Biochemist: The target is an IclR-ED domain-containing protein from Achromobacter.

Its sequence is: MIEPVLARVRDLTGETALLAKLADDKVVYLIVAESKQTIRFSHQPGGFKAVHATSSGKALLSVLSEDERQKWFKTYPGFASYTETTLTSQAAFDRDLQAGIQRGWQRSLGENVEDVMSISLGFKAYEQPFAIVVAGPLGRMQKNEATTGQQLKEVKALLYAALPSANLTFVGEDSR

The starting minibinder is: EDFDTLILSVKAPDDSPSDSSSYTEANREKAEEVLKEFGGGYEIITMRRDKENNTLILTIKKK

In silico complex, binder last:
């Protein structure tokens, strides 16, 4: 069961943890473990999440091959601006995506919602892309980014234990 | 129409007023003090009472 993994990520990081999936040109959140802190990120039902403005969307695309990603972008409706930090071109998005692959996690620095930061780790399960997301207030998230990113990488063992038949693969690693 | 947001919870004394308008009024000053200590510059967008947890729930946005 993956819900306990999200609860563990929330408890380790102190921030809201979410499971994300790609649905056509948008991100949908399947499971939410909300932070127990007084001020926190909250996902409200309804609406859709832009792939280019969320760490979850970046992480979901990072799991695709270069060819798959190019095909996906042919029908993407565009790089709408939501905040002053939103990436508004494919060239800017691609540079940010590659930086995230090198860093080991994707991030959104207030790019969808002002003063919200998120980081995400992409993986494949059952041959489909998913992302584990950690989101919270920008100042607190940015201060703790390196620690939170490392904690997120360590969740791999929990995912293998929770999803033994899923044939898990992670960005930059071969399936085990 | 952003459905993702920051929220603030303020736990209230068990003897807080029972109606929602008096409850939010009685606990608003506490909520604003917490926001100030967190860094300030936030506006309150909505307020609601969570009766099960005796808590004022605020959606907030940085100005």
């Amino acid at each position: 069961m993956i819900e306990p993994v999200l609860a563990r990520v929330r408890d380790l990081t102190g921030e809201t943890a979410l499971l994300a999936k790609l649905a056509d040109d948008k991100v949908v959140y399947l499971i939410v473990a909300e932070s127990k802190q007084t001020i926190r990120f909250s996902h409200q039902p309804g609406g859709f999440k832009a792939v280019h403005a969320t760490s979850s969307g970046k992480a979901l695309l990072s799991v695709l091959s270069e060819d798959e990603r190019q095909k996906w972008f042919k029908t993407y409706p565009g790089f709408a601006s939501y905040t002053e930090t939103t990436l508004t071109s494919q060239a800017a998005f691609d540079r940010d995506l590659q930086a995230g692959i090198q860093r080991g996690w994707q991030r959104s620095l207030g790019e969808n919602v002002e003063d919200v930061m998120s980081i995400s780790l992409g993986f494949k399960a059952y041959e489909q892309p998913f992302a584990i997301v950690v989101a919270g207030p920008l100042g607190r998230m940015q201060k703790n980014e390196a620690t939170t990113g490392q904690q997120l990488k360590e969740v791999k063992a929990l995912l293998y234990a929770a999803l033994p038949s899923a044939n898990l693969t992670f960005v930059g690693e071969d399936s085990r | 129409e952003d459905f993702d947001t920051l929220i603030l919870s303020v736990k209230a004394p068990d003897d807080s007023p029972s109606d929602s308008s008096s409850y939010t009024e009685a606990n608003r000053e506490k909520a604003e003090e917490v926001l100030k200590e967190f860094g300030g510059g936030y506006e309150i967008i909505t307020m609601r009472r969570d009766k099960e947890n005796n808590t004022l729930i605020l959606t907030i946005k940085k100005k």

Structural biologist: All the structures and binding changes we discuss are computed predictions, not experimental observations.

Biochemist: With the starting binder as our template, is L6→F together with S9→N favourable or unfavourable for binding?

Structural biologist: Strongly unfavourable, by prediction. Both sit on the binder's first strand. L6 rests against the target's D115, V116 and P137, while S9 pairs its backbone with target T38 and hydrogen-bonds to target R40. The mutant cannot be placed reliably. A phenyl ring may be too bulky for leucine's place, but either mutation could be responsible.

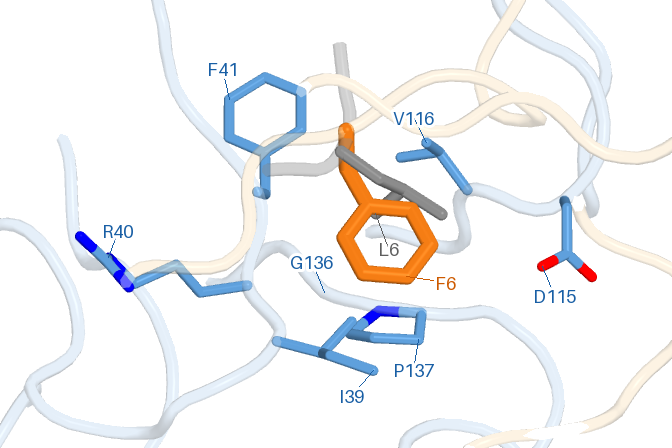
L6→F, with the mutant laid onto the template's pose, shows the old side chain in gray, the new in orange and target residues, including D115, V116 and P137, in blue. Throughout, dashed lines are the polar contacts of just the one model drawn; the discussion ignores those that don't recur across predictions.

Biochemist: Does T5→S damage binding to the target?

Structural biologist: It doesn't; predicted binding improves, and this mutant becomes the template. Threonine and serine at this first-strand position both form a backbone hydrogen bond with target S42. With the methyl group gone, neighbouring binder D4 gains packing against target H43, so the strand may settle a little more snugly.

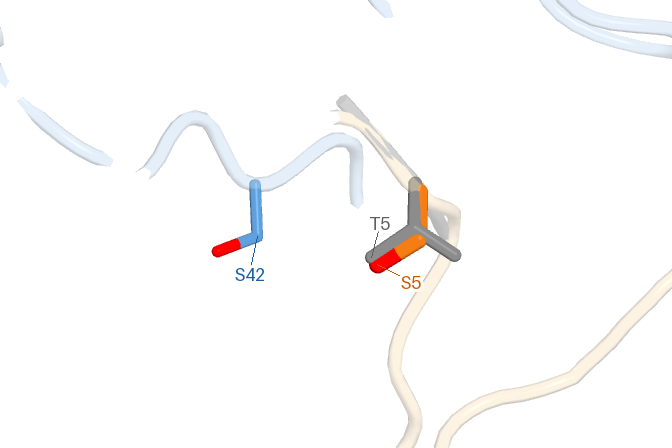
T5→S is shown beside target S42.

Biochemist: Which way does affinity move with S5→A plus L35→A?

Structural biologist: Sharply downward, in the prediction. In the template, S5 pairs with the backbone of target S42, and L35, on the binder's helix, only grazes target I39. The mutant has no dependable bound arrangement. Alanine can still make backbone bonds, so the cause may be weaker strand preference or lost packing within the binder, though the two mutations can't be separated.

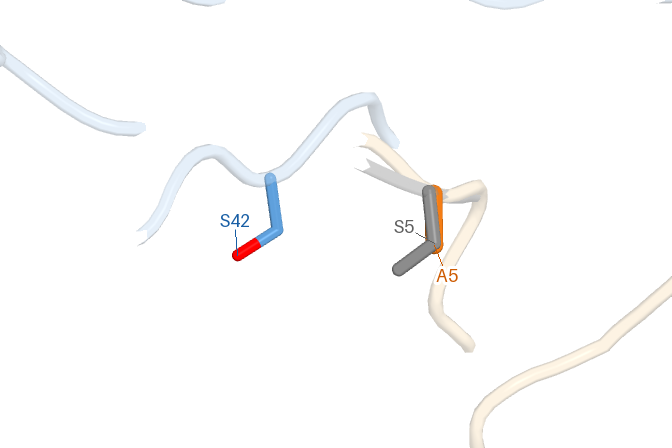
S5→A is shown beside target S42.

Biochemist: Is the F38→V mutant likely to gain or lose affinity?

Structural biologist: Likely to lose it. From the binder's helix, F38 reaches both I39 and P137 on the target, whereas valine reaches only I39. Binder I60 picks up contact with that isoleucine, but binder L6 loses target F41, and binder Y42 loses its hydrogen bond to target D115. The large ring seems better able to span this nonpolar patch.

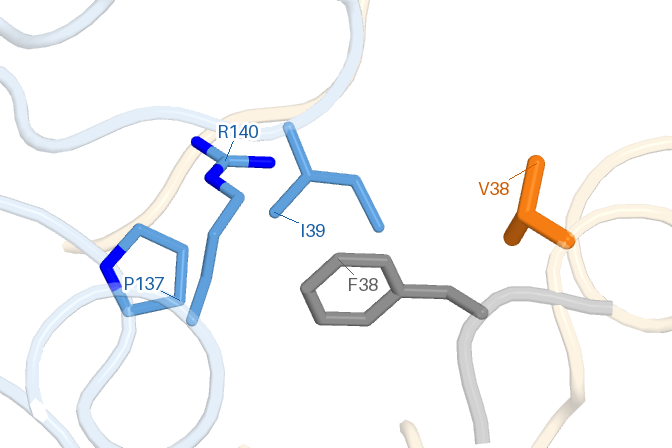
F38→V is shown with target I39, P137 and R140.

Biochemist: Is L8→I favourable or unfavourable?

Structural biologist: It is predicted to be very unfavourable. L8, on the binder's first strand, lies against target T38 and I39. Isoleucine keeps only T38, and binder L6 comes away from target F41. The two side chains are equal in size and similarly greasy, so the position of the branch probably matters.

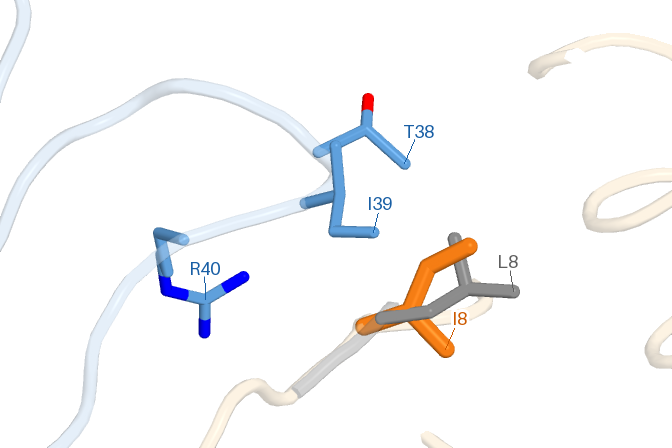
L8→I is shown with target T38, I39 and R40.

Biochemist: Does Y42→I harm binding?

Structural biologist: It does; modelled binding suffers badly. Y42, on the binder's second strand, leans on target D115 and hydrogen-bonds to it. With isoleucine, no convincing complex emerges. A shorter side chain with no hydroxyl is plausibly a poor partner for that aspartate.

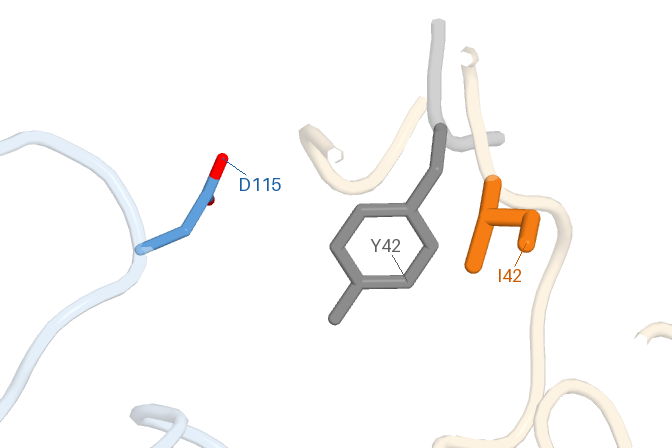
Y42→I is shown beside target D115.

Biochemist: In which direction does L8→G take the affinity?

Structural biologist: Downward, according to the prediction. Leucine's packing against target T38 and I39 gives way to glancing contact with those two and R40. Binder I60 now meets target I39, but binder L6 loses target F41. Removing the side chain probably leaves this stretch of the target less well covered.

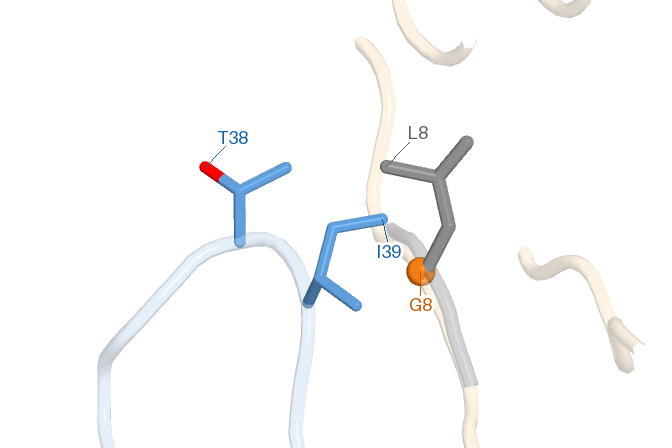
L8→G is shown with target T38 and I39.

Biochemist: Would L8→S be expected to gain or lose affinity?

Structural biologist: It is expected to lose a great deal. Serine only brushes target T38, I39 and R40. Binder L35 and I60 come against target I39, and binder F38 trades target P137 for T38. Binder D4 and L6 also lose their packing against target H43 and F41, respectively. Leucine's shape appears to suit this site, although the contacts don't fully explain why glycine costs less than serine or isoleucine.

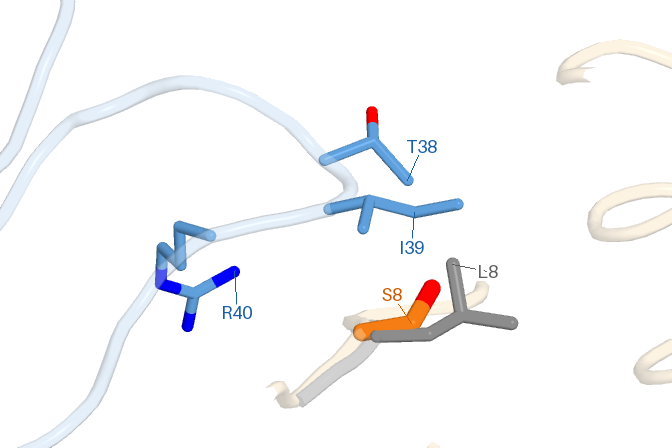
L8→S is shown with target T38, I39 and R40.

Biochemist: Is the pairing of D2→E and L6→E favourable or unfavourable?

Structural biologist: Highly unfavourable, as computed. Binder D2, in the opening loop, forms a salt bridge with target K49, and binder L6 nestles among target F41, V116, P137 and D115. The mutant finds no trustworthy position. I suspect the cost of putting a carboxylate in a largely nonpolar site beside an aspartate, but the change at position 2 may contribute.

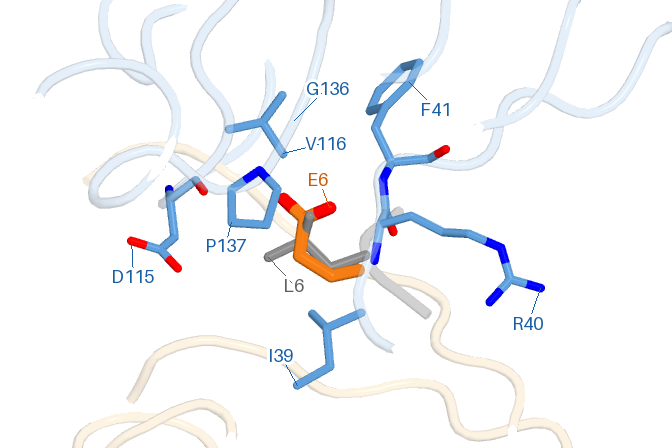
L6→E is shown near target F41, D115, V116 and P137, with the mutant laid onto the template's pose.

Biochemist: Does D4→N damage binding?

Structural biologist: It does; predicted binding suffers severely. D4, on the binder's first strand, sits against target F41, H43 and K49, with a hydrogen bond to the histidine and a salt bridge to the lysine. Asparagine holds no lasting contact, and the binder docks differently. Since the two residues are so alike in shape, the negative charge is probably what anchors this end.

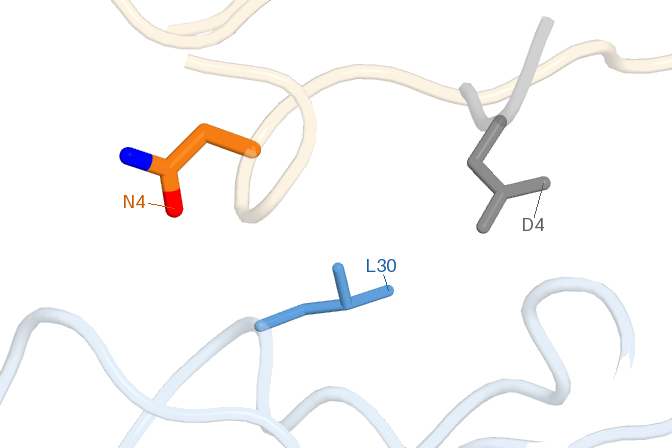
D4→N is shown near target L30, with the old binder laid onto the new pose.

Biochemist: Where does affinity go with E1→S and S9→V?

Structural biologist: Upward, in the prediction, and both mutations enter the template. Binder position 1 has no persistent target contact before or after. Position 9 keeps its backbone bond to target T38, but exchanges a hydrogen bond to target R40 for packing against it. Valine suits a strand and can lie along arginine's hydrocarbon stem, which may explain the gain, though neither mutation can be credited alone.

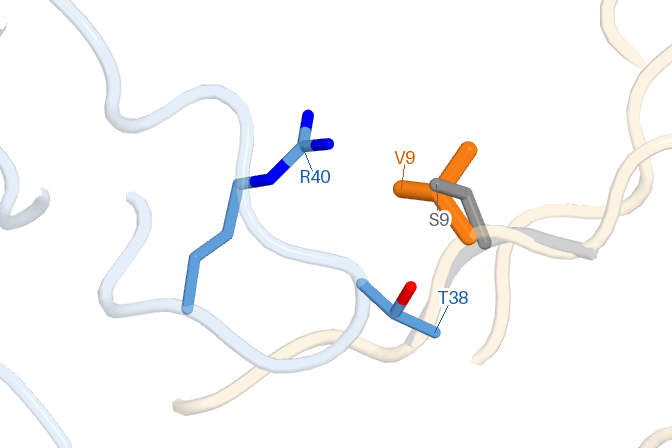
S9→V is shown with target T38 and R40.

Biochemist: Is a mutant with F3→L and K62→R likely to gain or lose affinity?

Structural biologist: Likely to lose heavily. In the binder's opening loop, F3 lies against target Q44, whereas leucine meets target G46. On the third strand, R62 keeps lysine's contact with target D115 and adds a salt bridge. Yet the binder shifts: its L6 leaves target F41, its F38 leaves target P137, and its Y42 loses the hydrogen bond to D115. Whichever mutation drives the shift, the new salt bridge apparently cannot compensate.

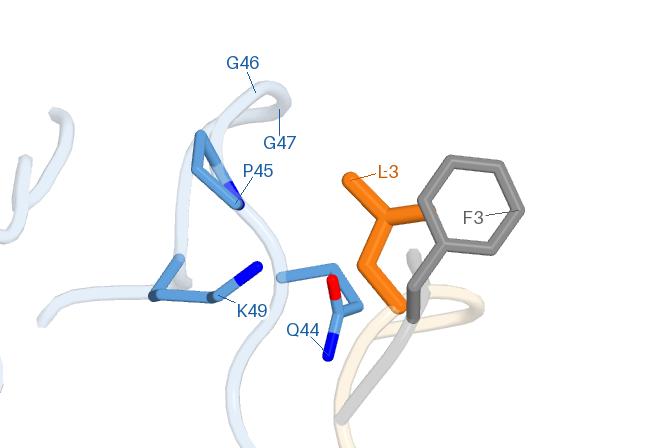
F3→L is shown with the target loop residues Q44 to G47 and K49.

Biochemist: Would you call D2→S favourable or unfavourable?

Structural biologist: Unfavourable for predicted binding. In this template, D2 hydrogen-bonds to the backbone of target G47 and forms a salt bridge with target K49. The mutant sits differently, its serine just skimming target K21. The acidic side chain may help to orient the binder's opening loop.

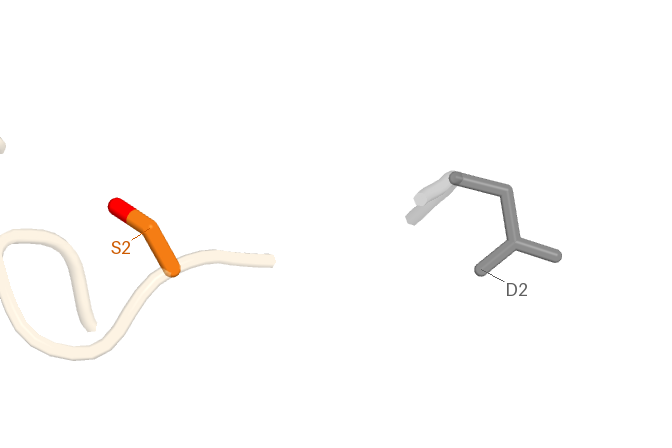
D2→S is shown with the old binder laid onto the new pose and no target residue close enough to draw.

Biochemist: Does I7→L impair binding?

Structural biologist: It does; computed binding falls steeply. Binder I7 pairs its backbone with target R40, and its side chain lies against target R40 and S42. With leucine, the binder's placement becomes uncertain. Isoleucine branches close to the backbone and favours an extended strand, which may support the pairing here.

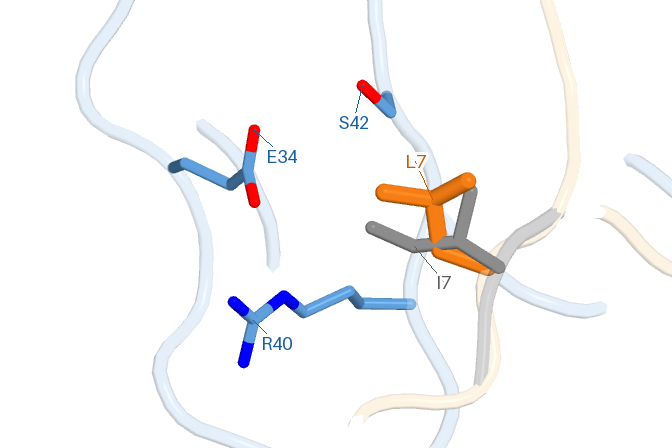
I7→L is shown with target E34, R40 and S42.

Biochemist: Which direction does affinity move with V34→I?

Structural biologist: Upward, as modelled, so the template now carries I34. Valine at this position on the binder's helix lightly touches target T38, and isoleucine brushes target I39 as well. The extra carbon may fill a little space at the edge of the interface, but such faint contacts offer only a partial explanation.

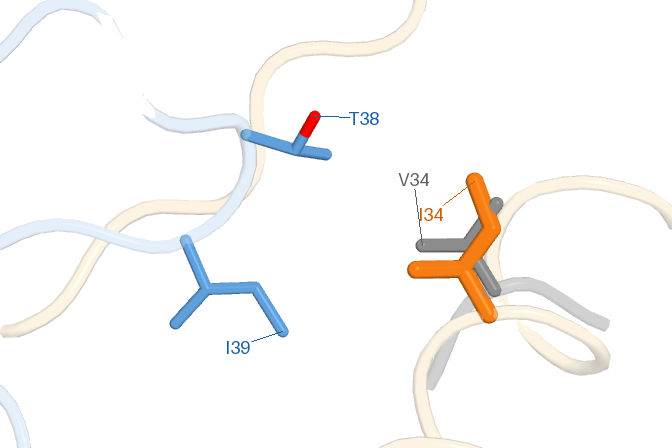
V34→I is shown with target T38 and I39.

Biochemist: Is F3→S with K62→N likely to gain or lose affinity?

Structural biologist: Likely to lose a lot. In the current template, F3 makes a backbone hydrogen bond with target Q44 and spreads across target Q44, G46 and G47. Serine retains only the packing against Q44. Binder N62 still touches target D115, as lysine does. The lost contacts point towards position 3, without clearing the other mutation.

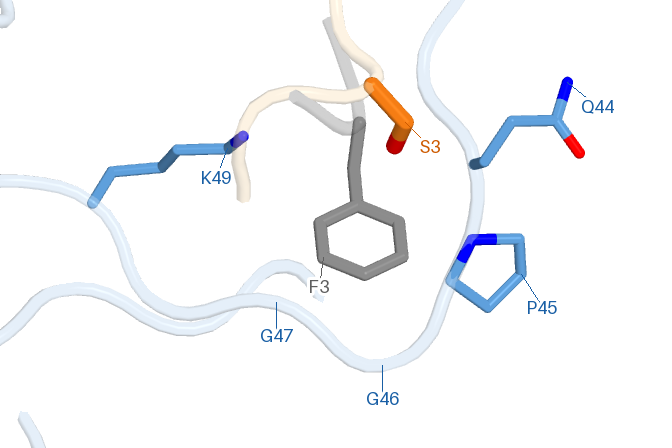
F3→S is shown with the target loop residues Q44 to G47 and K49.

Biochemist: Is F3→H on its own favourable or unfavourable?

Structural biologist: The prediction is strongly unfavourable. Histidine preserves both the backbone bond and the packing with target Q44, but loses target G46 and G47. Glycines leave the loop's backbone exposed, and a phenyl ring probably covers that surface better than a smaller, more polar ring.

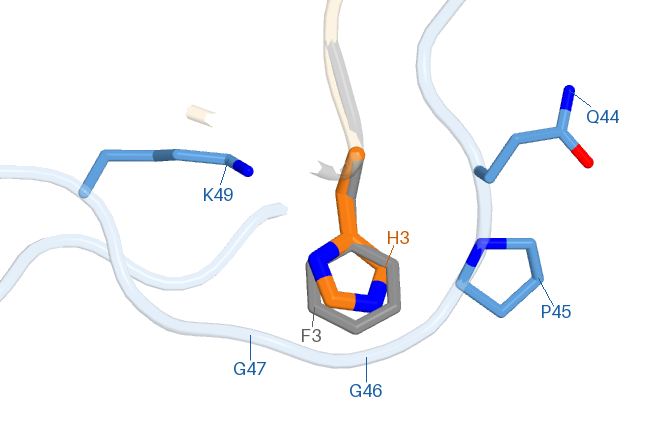
F3→H is shown with the target loop residues Q44 to G47 and K49.

Biochemist: Do D2→F and E25→K together damage binding?

Structural biologist: They do; binding is predicted to suffer greatly. In this template, neither D2 in the loop nor E25 on the helix holds a steady target contact. The mutant adopts another pose, where its F2 grazes target K21 and its K25 still has no regular partner. Removing two negative charges and adding a positive one could alter docking, but the contacts don't establish a cause.

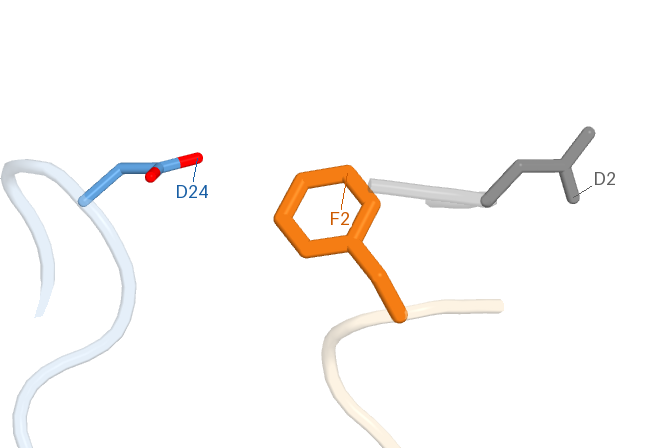
D2→F is shown near target D24, with the old binder laid onto the new pose.

Biochemist: Which design comes out best overall?

Structural biologist: The template carrying E1→S, T5→S, S9→V and V34→I. Its predicted binding is far better than the starting binder's, and its interface is modelled with confidence.

Its sequence is: SDFDSLILVVKAPDDSPSDSSSYTEANREKAEEILKEFGGGYEIITMRRDKENNTLILTIKKK

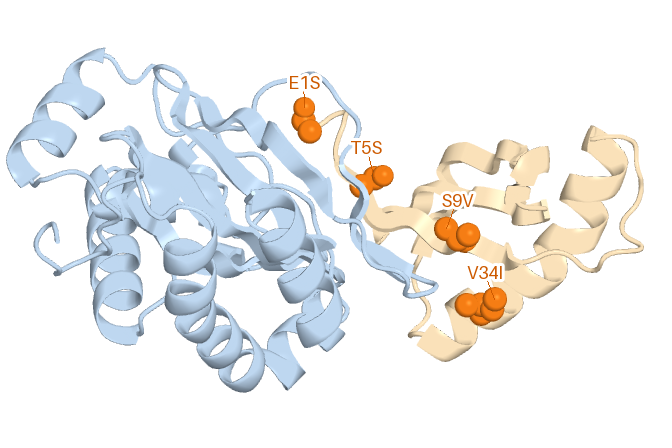
The whole final complex shows the target in pale blue and the binder in pale orange, with side chains that differ from the start as orange spheres.

Biochemist: So what does this target want from a binder?

Structural biologist: The predictions favour a strand and adjoining loop that pair through binder positions 3, 5, 7 and 9 with the backbone of target Q44, S42, R40 and T38. They prefer phenylalanine at 3 over the target's glycine loop, serine at 5 and isoleucine at 7. Valine at 9 looks suitable, though its evidence is shared with serine at 1.

Between these, they favour aspartate at 4 for target H43 and K49, leucine at 6 for the patch formed by target F41, V116 and P137, and leucine at 8 for target T38 and I39. The binder's helix adds a large ring at 38 and isoleucine at 34, while its Y42 and K62 meet target D115.

They argue against removing the negative charge at binder positions 2 or 4, replacing the rings at 3, 38 or 42 with smaller side chains and, less certainly, putting bulk or charge at 6. Even exchanging leucine and isoleucine at 7 or 8 is predicted to be very costly, so along this strand the exact shape of a side chain appears to matter alongside its chemistry.